# Side-chain replacements in a minibinder against a family I36 peptidase inhibitor

The target was a peptidase inhibitor of family I36 from Amycolatopsis.

Target sequence: MIHARTGRHARRGRGITALSLAIGLSFATAPTAAAAAPEEHCVYSVTSQTYDCYDTVDQAHARGERLASASAEIIGGMVFEHINYGGRSLTLLVPEPCPKNDLVDFWFPLEDHVLRNEISSVQGWSTCWVWLYRQDGSREGPYRGDHADVGSHINDETWVVGLS

Starting binder sequence: MTHKQLVIFFKNFLENDGFMSEDVEKVLKKMEKSTDPDEQEELLLELAELMKDHPRVHQALTQIISKFLEDNQ

The predicted pose of the binder on its target:
């Protein structure tokens, strides 16, 4: 568990949204959505183009499966902050199993607070293979199935995830 | 991400995924030379428009462009 980190960001006192004030050392911005501290385990729906974040990977995974049932989406992949599927996580929902057409079919531009430059392990789900794009648009992959370590050549360098 | 970085990103991204065409290459070359922010934005939109017949790519480009503009505010 990330002991020191629970005290800083995972403070669920985000009921303090109104308390955006607390980060208002500099008032210069009105960071509406940014005032909410994201949980460590997120789900991204390509259909809604939004993130929903949860305290545990089990909650994120269960939500992703429930959304897949209810919204005709499926889990296409998962990406993780640390090797061996550790740390923060992002579950990627797609509207269909990846077509095996020799093309990347879905892309997920990462946000700074959601694993941008922090991906170390990945899992391909639902026929999908994972591609990792650097800031310069070069890519590594495909990663088929479970990869506990994406390799030093791409580790912590991903800006966009692709599923093929 | 700076304008130069975004040009490099799209050159590699579109080439890797099979969307480089003569028209795309011409727009990317104009973007590479441009120093006018208004022209740069117009060229980004033109690049996305070239992908309109490929909805998934068009969506991805639009998302990336939106992030770039937001990050540079």
């Amino acid at each position: 568990m990330i002991h020191a980190r629970t005290g800083r960001h995972a403070r669920r006192g985000r009921g303090i949204t109104a308390l955006s004030l607390a980060i208002g050392l500099s008032f210069a911005t009105a960071p509406t959505a940014a005032a909410a501290a994201p949980e460590e385990h997120c789900v991204y729906s390509v259909t809604s183009q939004t993130y929903d974040c949860y305290d545990t990977v089990d909650q994120a995974h269960a939500r992703g499966e429930r959304l897949a049932s209810a919204s005709a989406e499926i889990i296409g992949g998962m990406v993780f902050e640390h090797i061996n599927y550790g740390g923060r996580s992002l579950t990627l929902l797609v509207p269909e199993p990846c077509p095996k057409n020799d093309l990347v079919d879905f892309w997920f531009p990462l946000e700074d607070h959601v694993l941008r430059n922090e991906i170390s392990s990945v899992q391909g789900w639902s026929t999908c293979w994972v591609w990792l794009y650097r800031q310069d648009g070069s890519r590594e992959g495909p990663y088929r199935g479970d990869h506990a370590d994406v390799g030093s050549h791409i580790n912590d360098e991903t800006w966009v995830v692709g599923l093929s | 991400m700076t304008h130069k970085q975004l040009v490099i990103f799209f050159k590699n991204f579109l080439e890797n995924d099979g969307f480089m065409s003569e028209d795309v290459e011409k727009v990317l070359k104009k973007m590479e030379k441009s120093t006018d922010p208004d022209e740069q934005e117009e060229l980004l939109l033109e690049l996305a428009e070239l992908m309109k017949d490929h909805p998934r790519v068009h969506q991805a480009l639009t998302q990336i462009i939106s992030k770039f503009l937001e990050d540079n505010q």

All structures and binding outcomes here were computed, not measured.

## N16Q+D17S

The N16Q+D17S mutant was predicted to bind the target worse than its parent, the starting design. In binder helix 1, D17 had packed on target W107 and Y133, hydrogen-bonded to Y133 and formed a salt bridge with R139. The smaller serine kept the hydrogen bond and the W107 contact but lost the rest. Q16 made more hydrogen bonds to target R139 while giving up the one from N16 to the G137 backbone. Either replacement could have been responsible, and neither was kept.

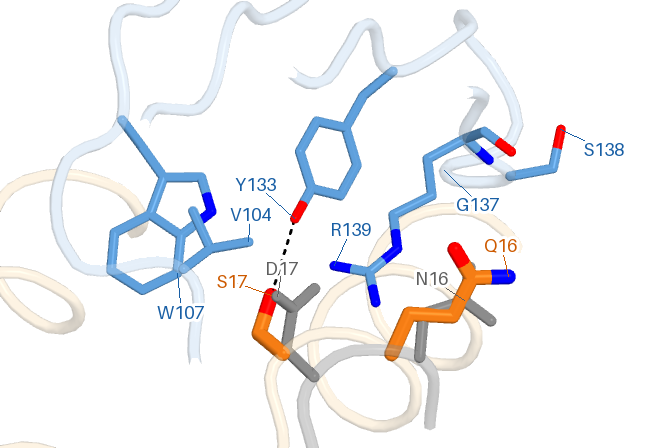
N16Q+D17S beside target W107, Y133, G137 and R139, with old side chains in gray, new ones in orange and target residues in blue. The close-ups each come from a single predicted structure, whose polar contacts are dashed; a bond that most other predictions lack is treated as absent in the text.

## I64V

In predicted binding, the I64V mutant was impaired, so the parent stayed. Valine, like isoleucine, rested on target P109 from binder helix 4, although nearby binder K67 lost touch with target E111. Removing one carbon may have loosened the fit against the proline ring.

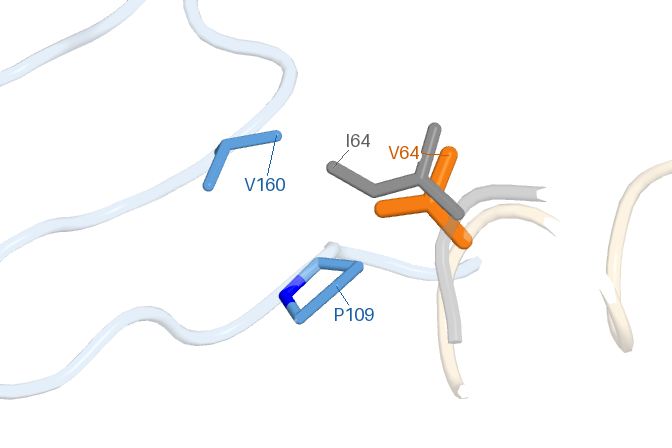
I64V with target P109 and V160.

## M1Q+Q5Y

One would expect the M1Q+Q5Y mutant to bind more weakly than the parent. Binder M1 had lain against target Q135 and W159, whereas glutamine found no steady partner. In helix 1, Y5 settled on Q135, which Q5 had only grazed. That gain may not have made up for losing a hydrophobic methionine beside the tryptophan, though the effects were not separated. Both replacements were dropped.

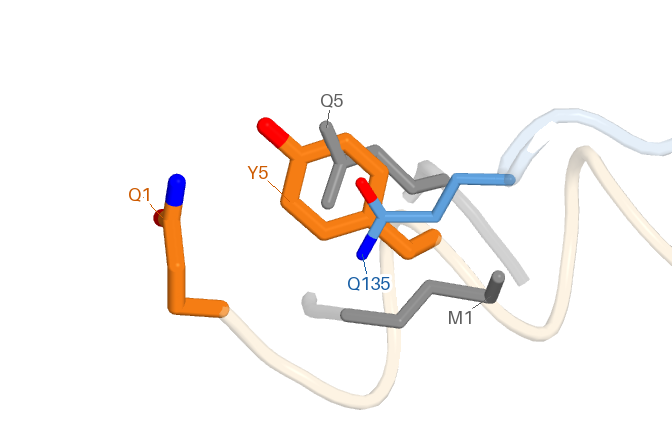
M1Q+Q5Y near target Q135, with the old binder laid onto the new pose.

## Q63N+I64V

The Q63N+I64V mutant showed much poorer predicted binding and was discarded. It had no reliable bound arrangement to inspect. In the parent, both helix 4 residues had touched target P109, and Q63 had hydrogen-bonded to target Y44. Since I64V alone had cost less, shortening residue 63 probably added to the damage, perhaps by pulling its amide out of reach.

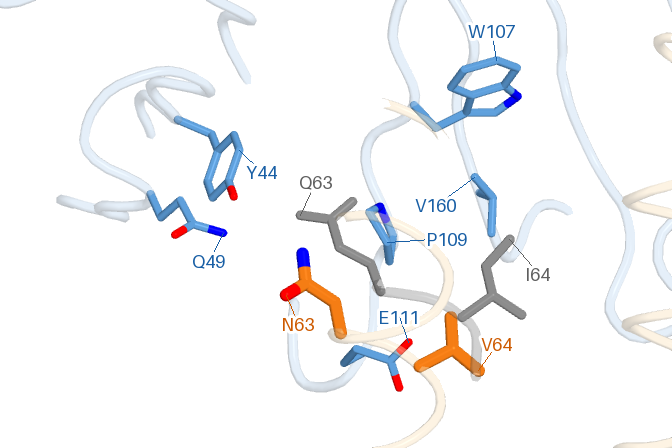
Q63N+I64V with target Y44, Q49, P109 and E111.

## F9L+R56V

The F9L+R56V mutant was predicted to bind far worse, and it could not be placed on the target with confidence. Binder F9, in helix 1, had covered target D136, G137 and V160. Binder R56, in helix 4, had formed salt bridges with target E96 and D105 and leaned on F106. The pair removed an aromatic ring and a positive charge at once, leaving the share of each unknown. The parent was retained.

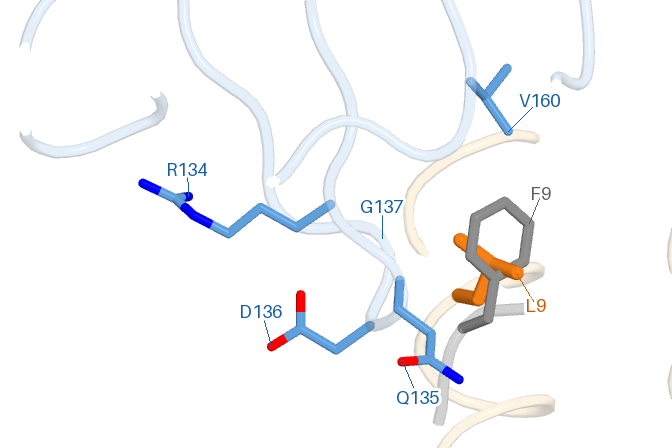
F9L with target Q135, D136, G137 and V160.

## Q59R

As modelled, binding of the Q59R mutant was essentially unchanged. Q59, in binder helix 4, had only brushed target V46 and Q49, and the longer arginine lay against Q49. Binder K67 lost its salt bridge to target E111. Position 59 appeared to be a tolerant edge of the interface, and the replacement was not adopted.

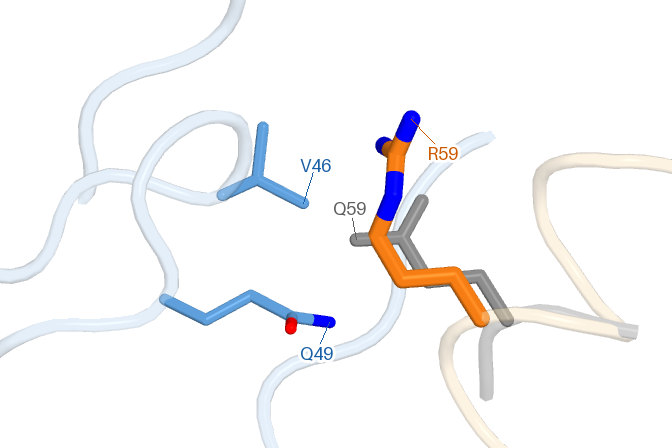
Q59R with target V46 and Q49.

## D17F

One would expect the D17F mutant to bind far more weakly than the parent, and it was set aside. No dependable complex emerged. A ring might seem a good partner for target W107 and Y133, but phenylalanine could reproduce neither the aspartate's hydrogen bond to Y133 nor its pairing with target R139. This spot seemed to call for a compact polar group.

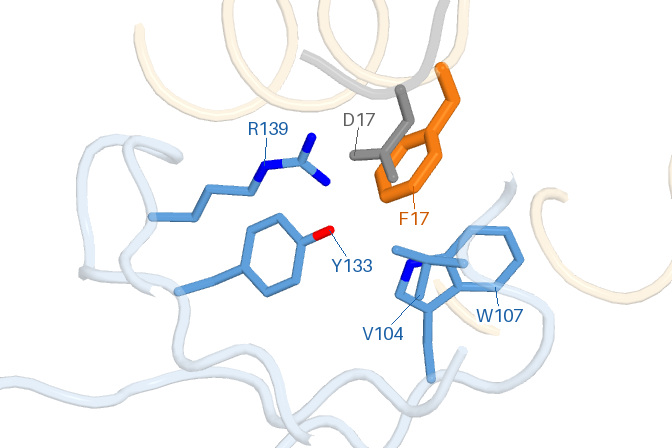
D17F with target W107, Y133 and R139.

## F9L+K67E

The F9L+K67E mutant showed much poorer computed binding, with no trustworthy placement, and was not kept. Leucine again replaced the ring that had covered target D136, G137 and V160. In helix 4, K67E put a negative charge where lysine had paired with target E111, inviting repulsion. Both mutants containing F9L had fared badly, which cast suspicion on it without isolating it.

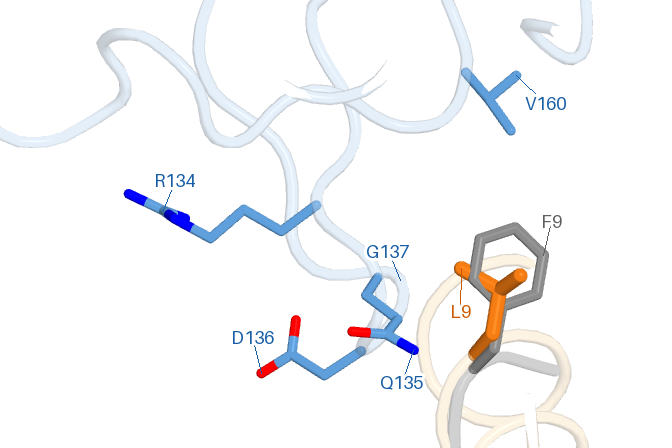
F9L with target D136, G137 and V160, the mutant laid onto the earlier design's pose.

## F13L

The F13L mutant was predicted to bind far worse, leaving the parent in place. In binder helix 1, leucine still touched target W107 and Y133, as phenylalanine had. The only loss was the bridge from binder K67 to target E111, which Q59R had shed without penalty. The contacts therefore did not explain the drop, though a broad, flat ring plausibly fitted these aromatic neighbors better than a branched chain.

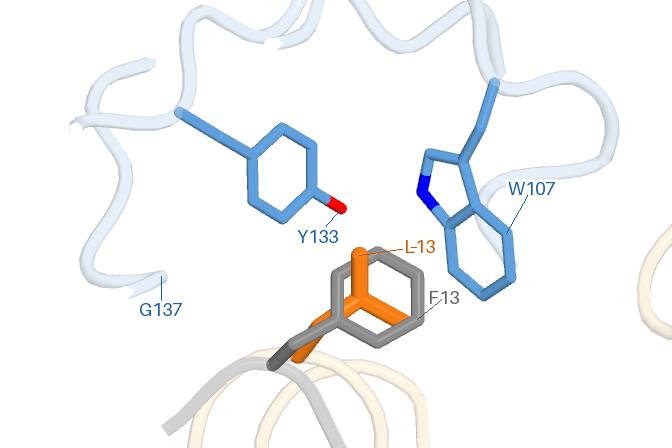
F13L with target W107, Y133 and G137.

## N12M+Q63R

In predicted binding, the N12M+Q63R mutant was impaired and did not displace the parent. Binder M12, in helix 1, lay on target G137 and S138 but lacked the hydrogen bond from N12 to the D136 backbone. Binder R63 kept the links to target Y44 and P109, adding a hydrogen bond to the P109 backbone and a salt bridge to E111. Binder K67 switched from E111 to target D112. The lost hydrogen bond at position 12 was a plausible cost, but it was not tested alone.

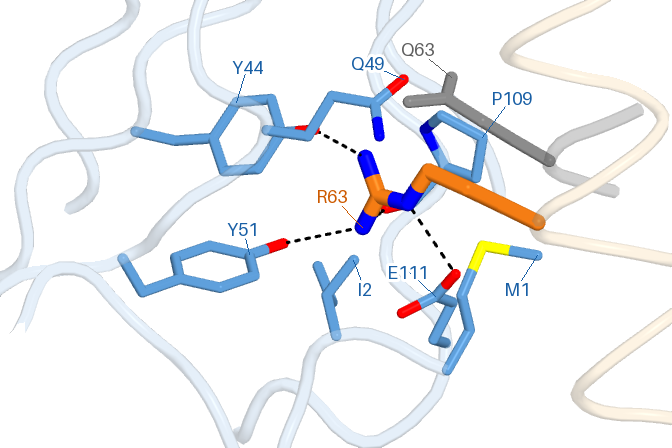
Q63R with target Y44, Q49, Y51, P109 and E111.

## Q5Y+I64E

One would expect the Q5Y+I64E mutant to bind far more weakly, and its position on the target was uncertain. Tyrosine replaced binder Q5, which had scarcely reached target Q135. Glutamate replaced the isoleucine resting on target P109, bringing a charge to a nonpolar contact near acidic E111. That mismatch seemed the likelier cause, although Q5Y could not be cleared. Neither was kept.

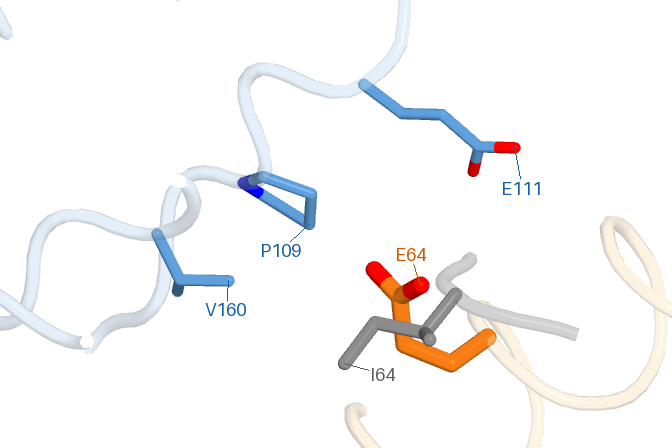
I64E with target P109, E111 and V160.

## F13W+Q59I

The F13W+Q59I mutant showed about the same predicted binding as the parent, which stayed. Binder W13 preserved the packing on target W107 and Y133, and binder I59 met target Q49. Binder F19 gained contact with W107, while N16 lost its hydrogen bond to the target G137 backbone and K67 left E111. The result fitted a preference for an aromatic ring at 13 and tolerance at 59, though opposing effects could have cancelled.

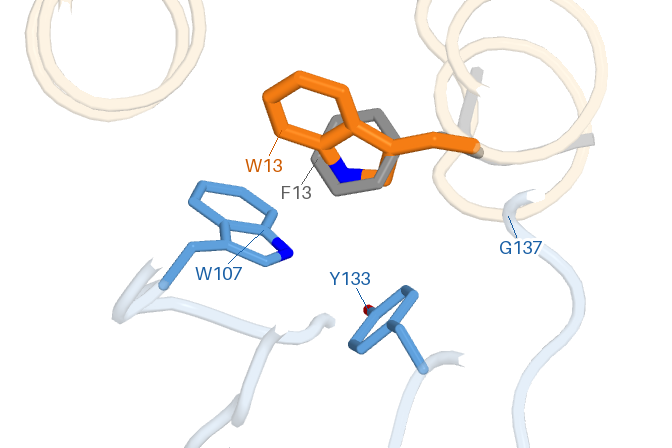
F13W with target W107, Y133 and G137.

## I8A+D17L

The I8A+D17L mutant was predicted to bind far worse, gave no credible complex and was dropped. Alanine trimmed the helix 1 side chain that had lain on target D136. Leucine at binder position 17 could not hydrogen-bond to target Y133 or R139. This echoed D17F, although I8A may also have contributed.

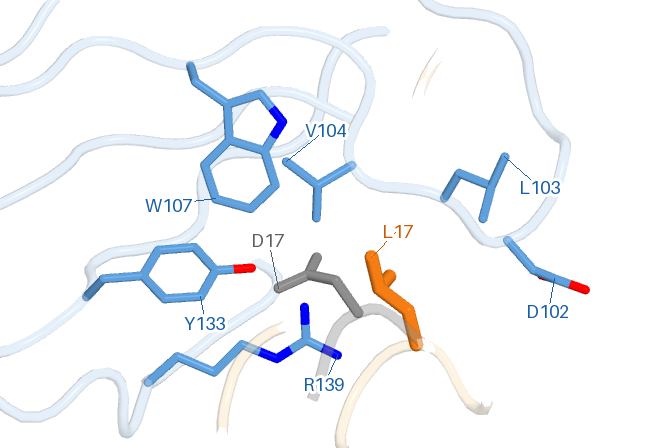
D17L with target V104, W107, Y133 and R139.

## F13V+K67R

As modelled, binding of the F13V+K67R mutant was severely impaired, so the parent remained. Binder V13 touched target W107, Y133 and G137, but binder N16 lost its hydrogen bonds to G137 and R139. Binder R67 kept the salt bridge to target E111 and bonded to the L110 backbone, yet sat near the like charge of target R116. Given F13L, losing the ring could have been enough, with repulsion a possible further cost.

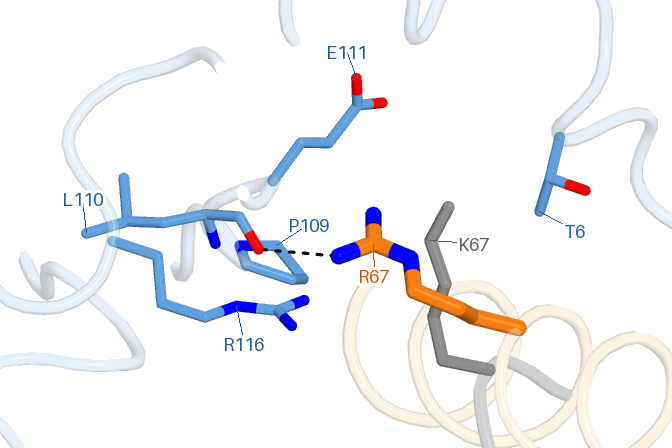
K67R with target L110, E111 and R116.

## R56I

One would expect the R56I mutant to bind far more weakly than the parent. Isoleucine kept contact with target F106 but lost the packing on D105 and the salt bridges to E96 and D105. Nonpolar bulk was apparently no substitute for a long, positive, hydrogen-bonding side chain at this acidic patch. Binder R56 was retained.

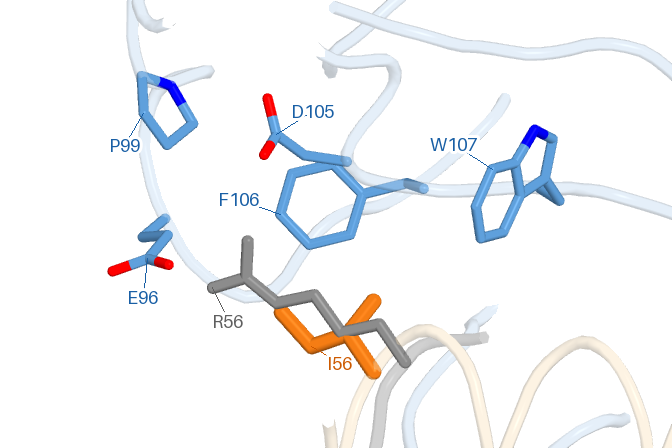
R56I with target E96, D105, F106 and W107.

## D17N+Q63R

The D17N+Q63R mutant showed better predicted binding and became the new parent. Binder N17 gave up the salt bridge but hydrogen-bonded to target W107, Y133 and R139, still packing on both rings. Unlike aspartate, an amide can donate hydrogen bonds as well as accept them. Binder R63 traded target Y44 for a hydrogen bond to the Q49 backbone, lay on Y51 and P109, and took over the E111 salt bridge from K67. Binder F19 and R56 also reached W107, while A60 left it. Neither replacement was tested alone, and Q63R had fared differently alongside N12M, so the credit belonged to the pair.

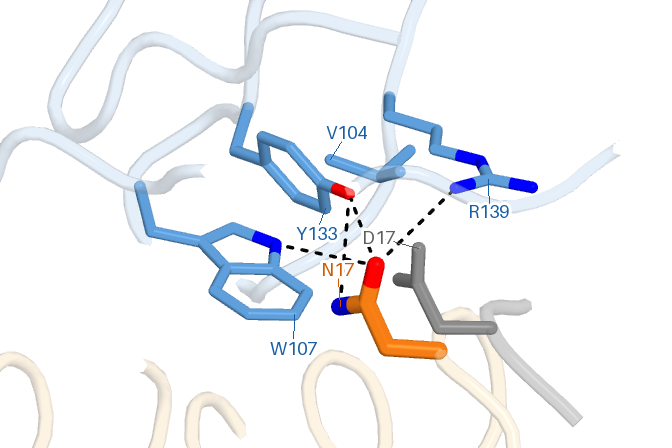
D17N with target V104, W107, Y133 and R139.

## V57M

The V57M mutant was predicted to bind better than its parent and was carried forward with D17N+Q63R. Both valine and methionine met target W107 from binder helix 4, but the longer, flexible methionine may have fitted the indole ring more closely. Binder R56 gained a hydrogen bond to the target D105 backbone, while binder Q59 lost one to the V46 backbone.

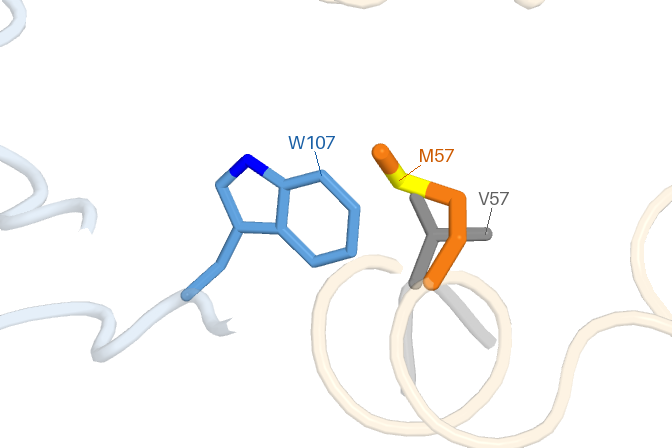
V57M with target W107.

## R63K

In predicted binding, the R63K mutant was about level with the parent, and arginine stayed. Binder K63 still lay on target P109 but formed no salt bridge with E111. That bridge thus seemed dispensable when a long, positive side chain remained against the proline.

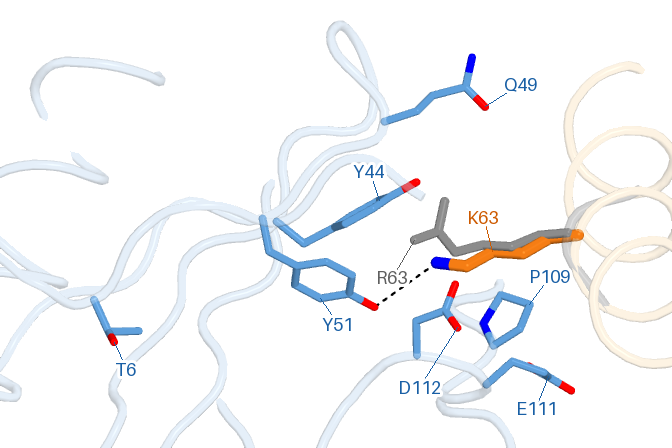
R63K with target Y51, P109 and E111.

## What the predictions favored for this target

The best design was D17N+V57M+Q63R. It had a confidently modelled interface and was predicted to bind far better than the starting design.

Final binder sequence: MTHKQLVIFFKNFLENNGFMSEDVEKVLKKMEKSTDPDEQEELLLELAELMKDHPRMHQALTRIISKFLEDNQ

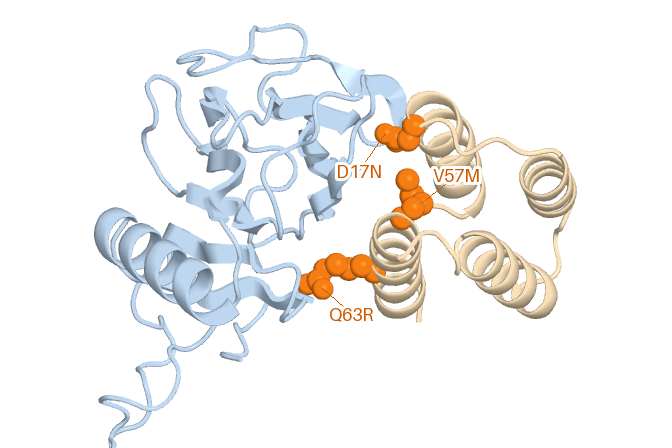
The whole final complex, with the target in pale blue, the binder in pale orange and the side chains that differ from the start as orange spheres.

The predictions favored surrounding target W107 from binder helices 1 and 4. That meant an aromatic ring at binder position 13, methionine over valine at 57, and a compact polar residue at 17 that could hydrogen-bond to target Y133, with asparagine in the best design. Arginine at binder 56 suited target D105, F106 and W107. Against target P109, the models preferred isoleucine at binder 64 and a long side chain at 63, where arginine and lysine did about equally well.

With less certainty, because they were only changed in pairs, the predictions favored keeping binder M1, I8, F9, N12 and N16 along target residues 135 to 139, W159 and V160. Binder position 59 appeared permissive, and the salt bridge from binder K67 was not required.

The replacements to avoid, as modelled, were aliphatic residues at binder 13 or 56, hydrophobic ones at 17, and a smaller or probably an acidic one at 64.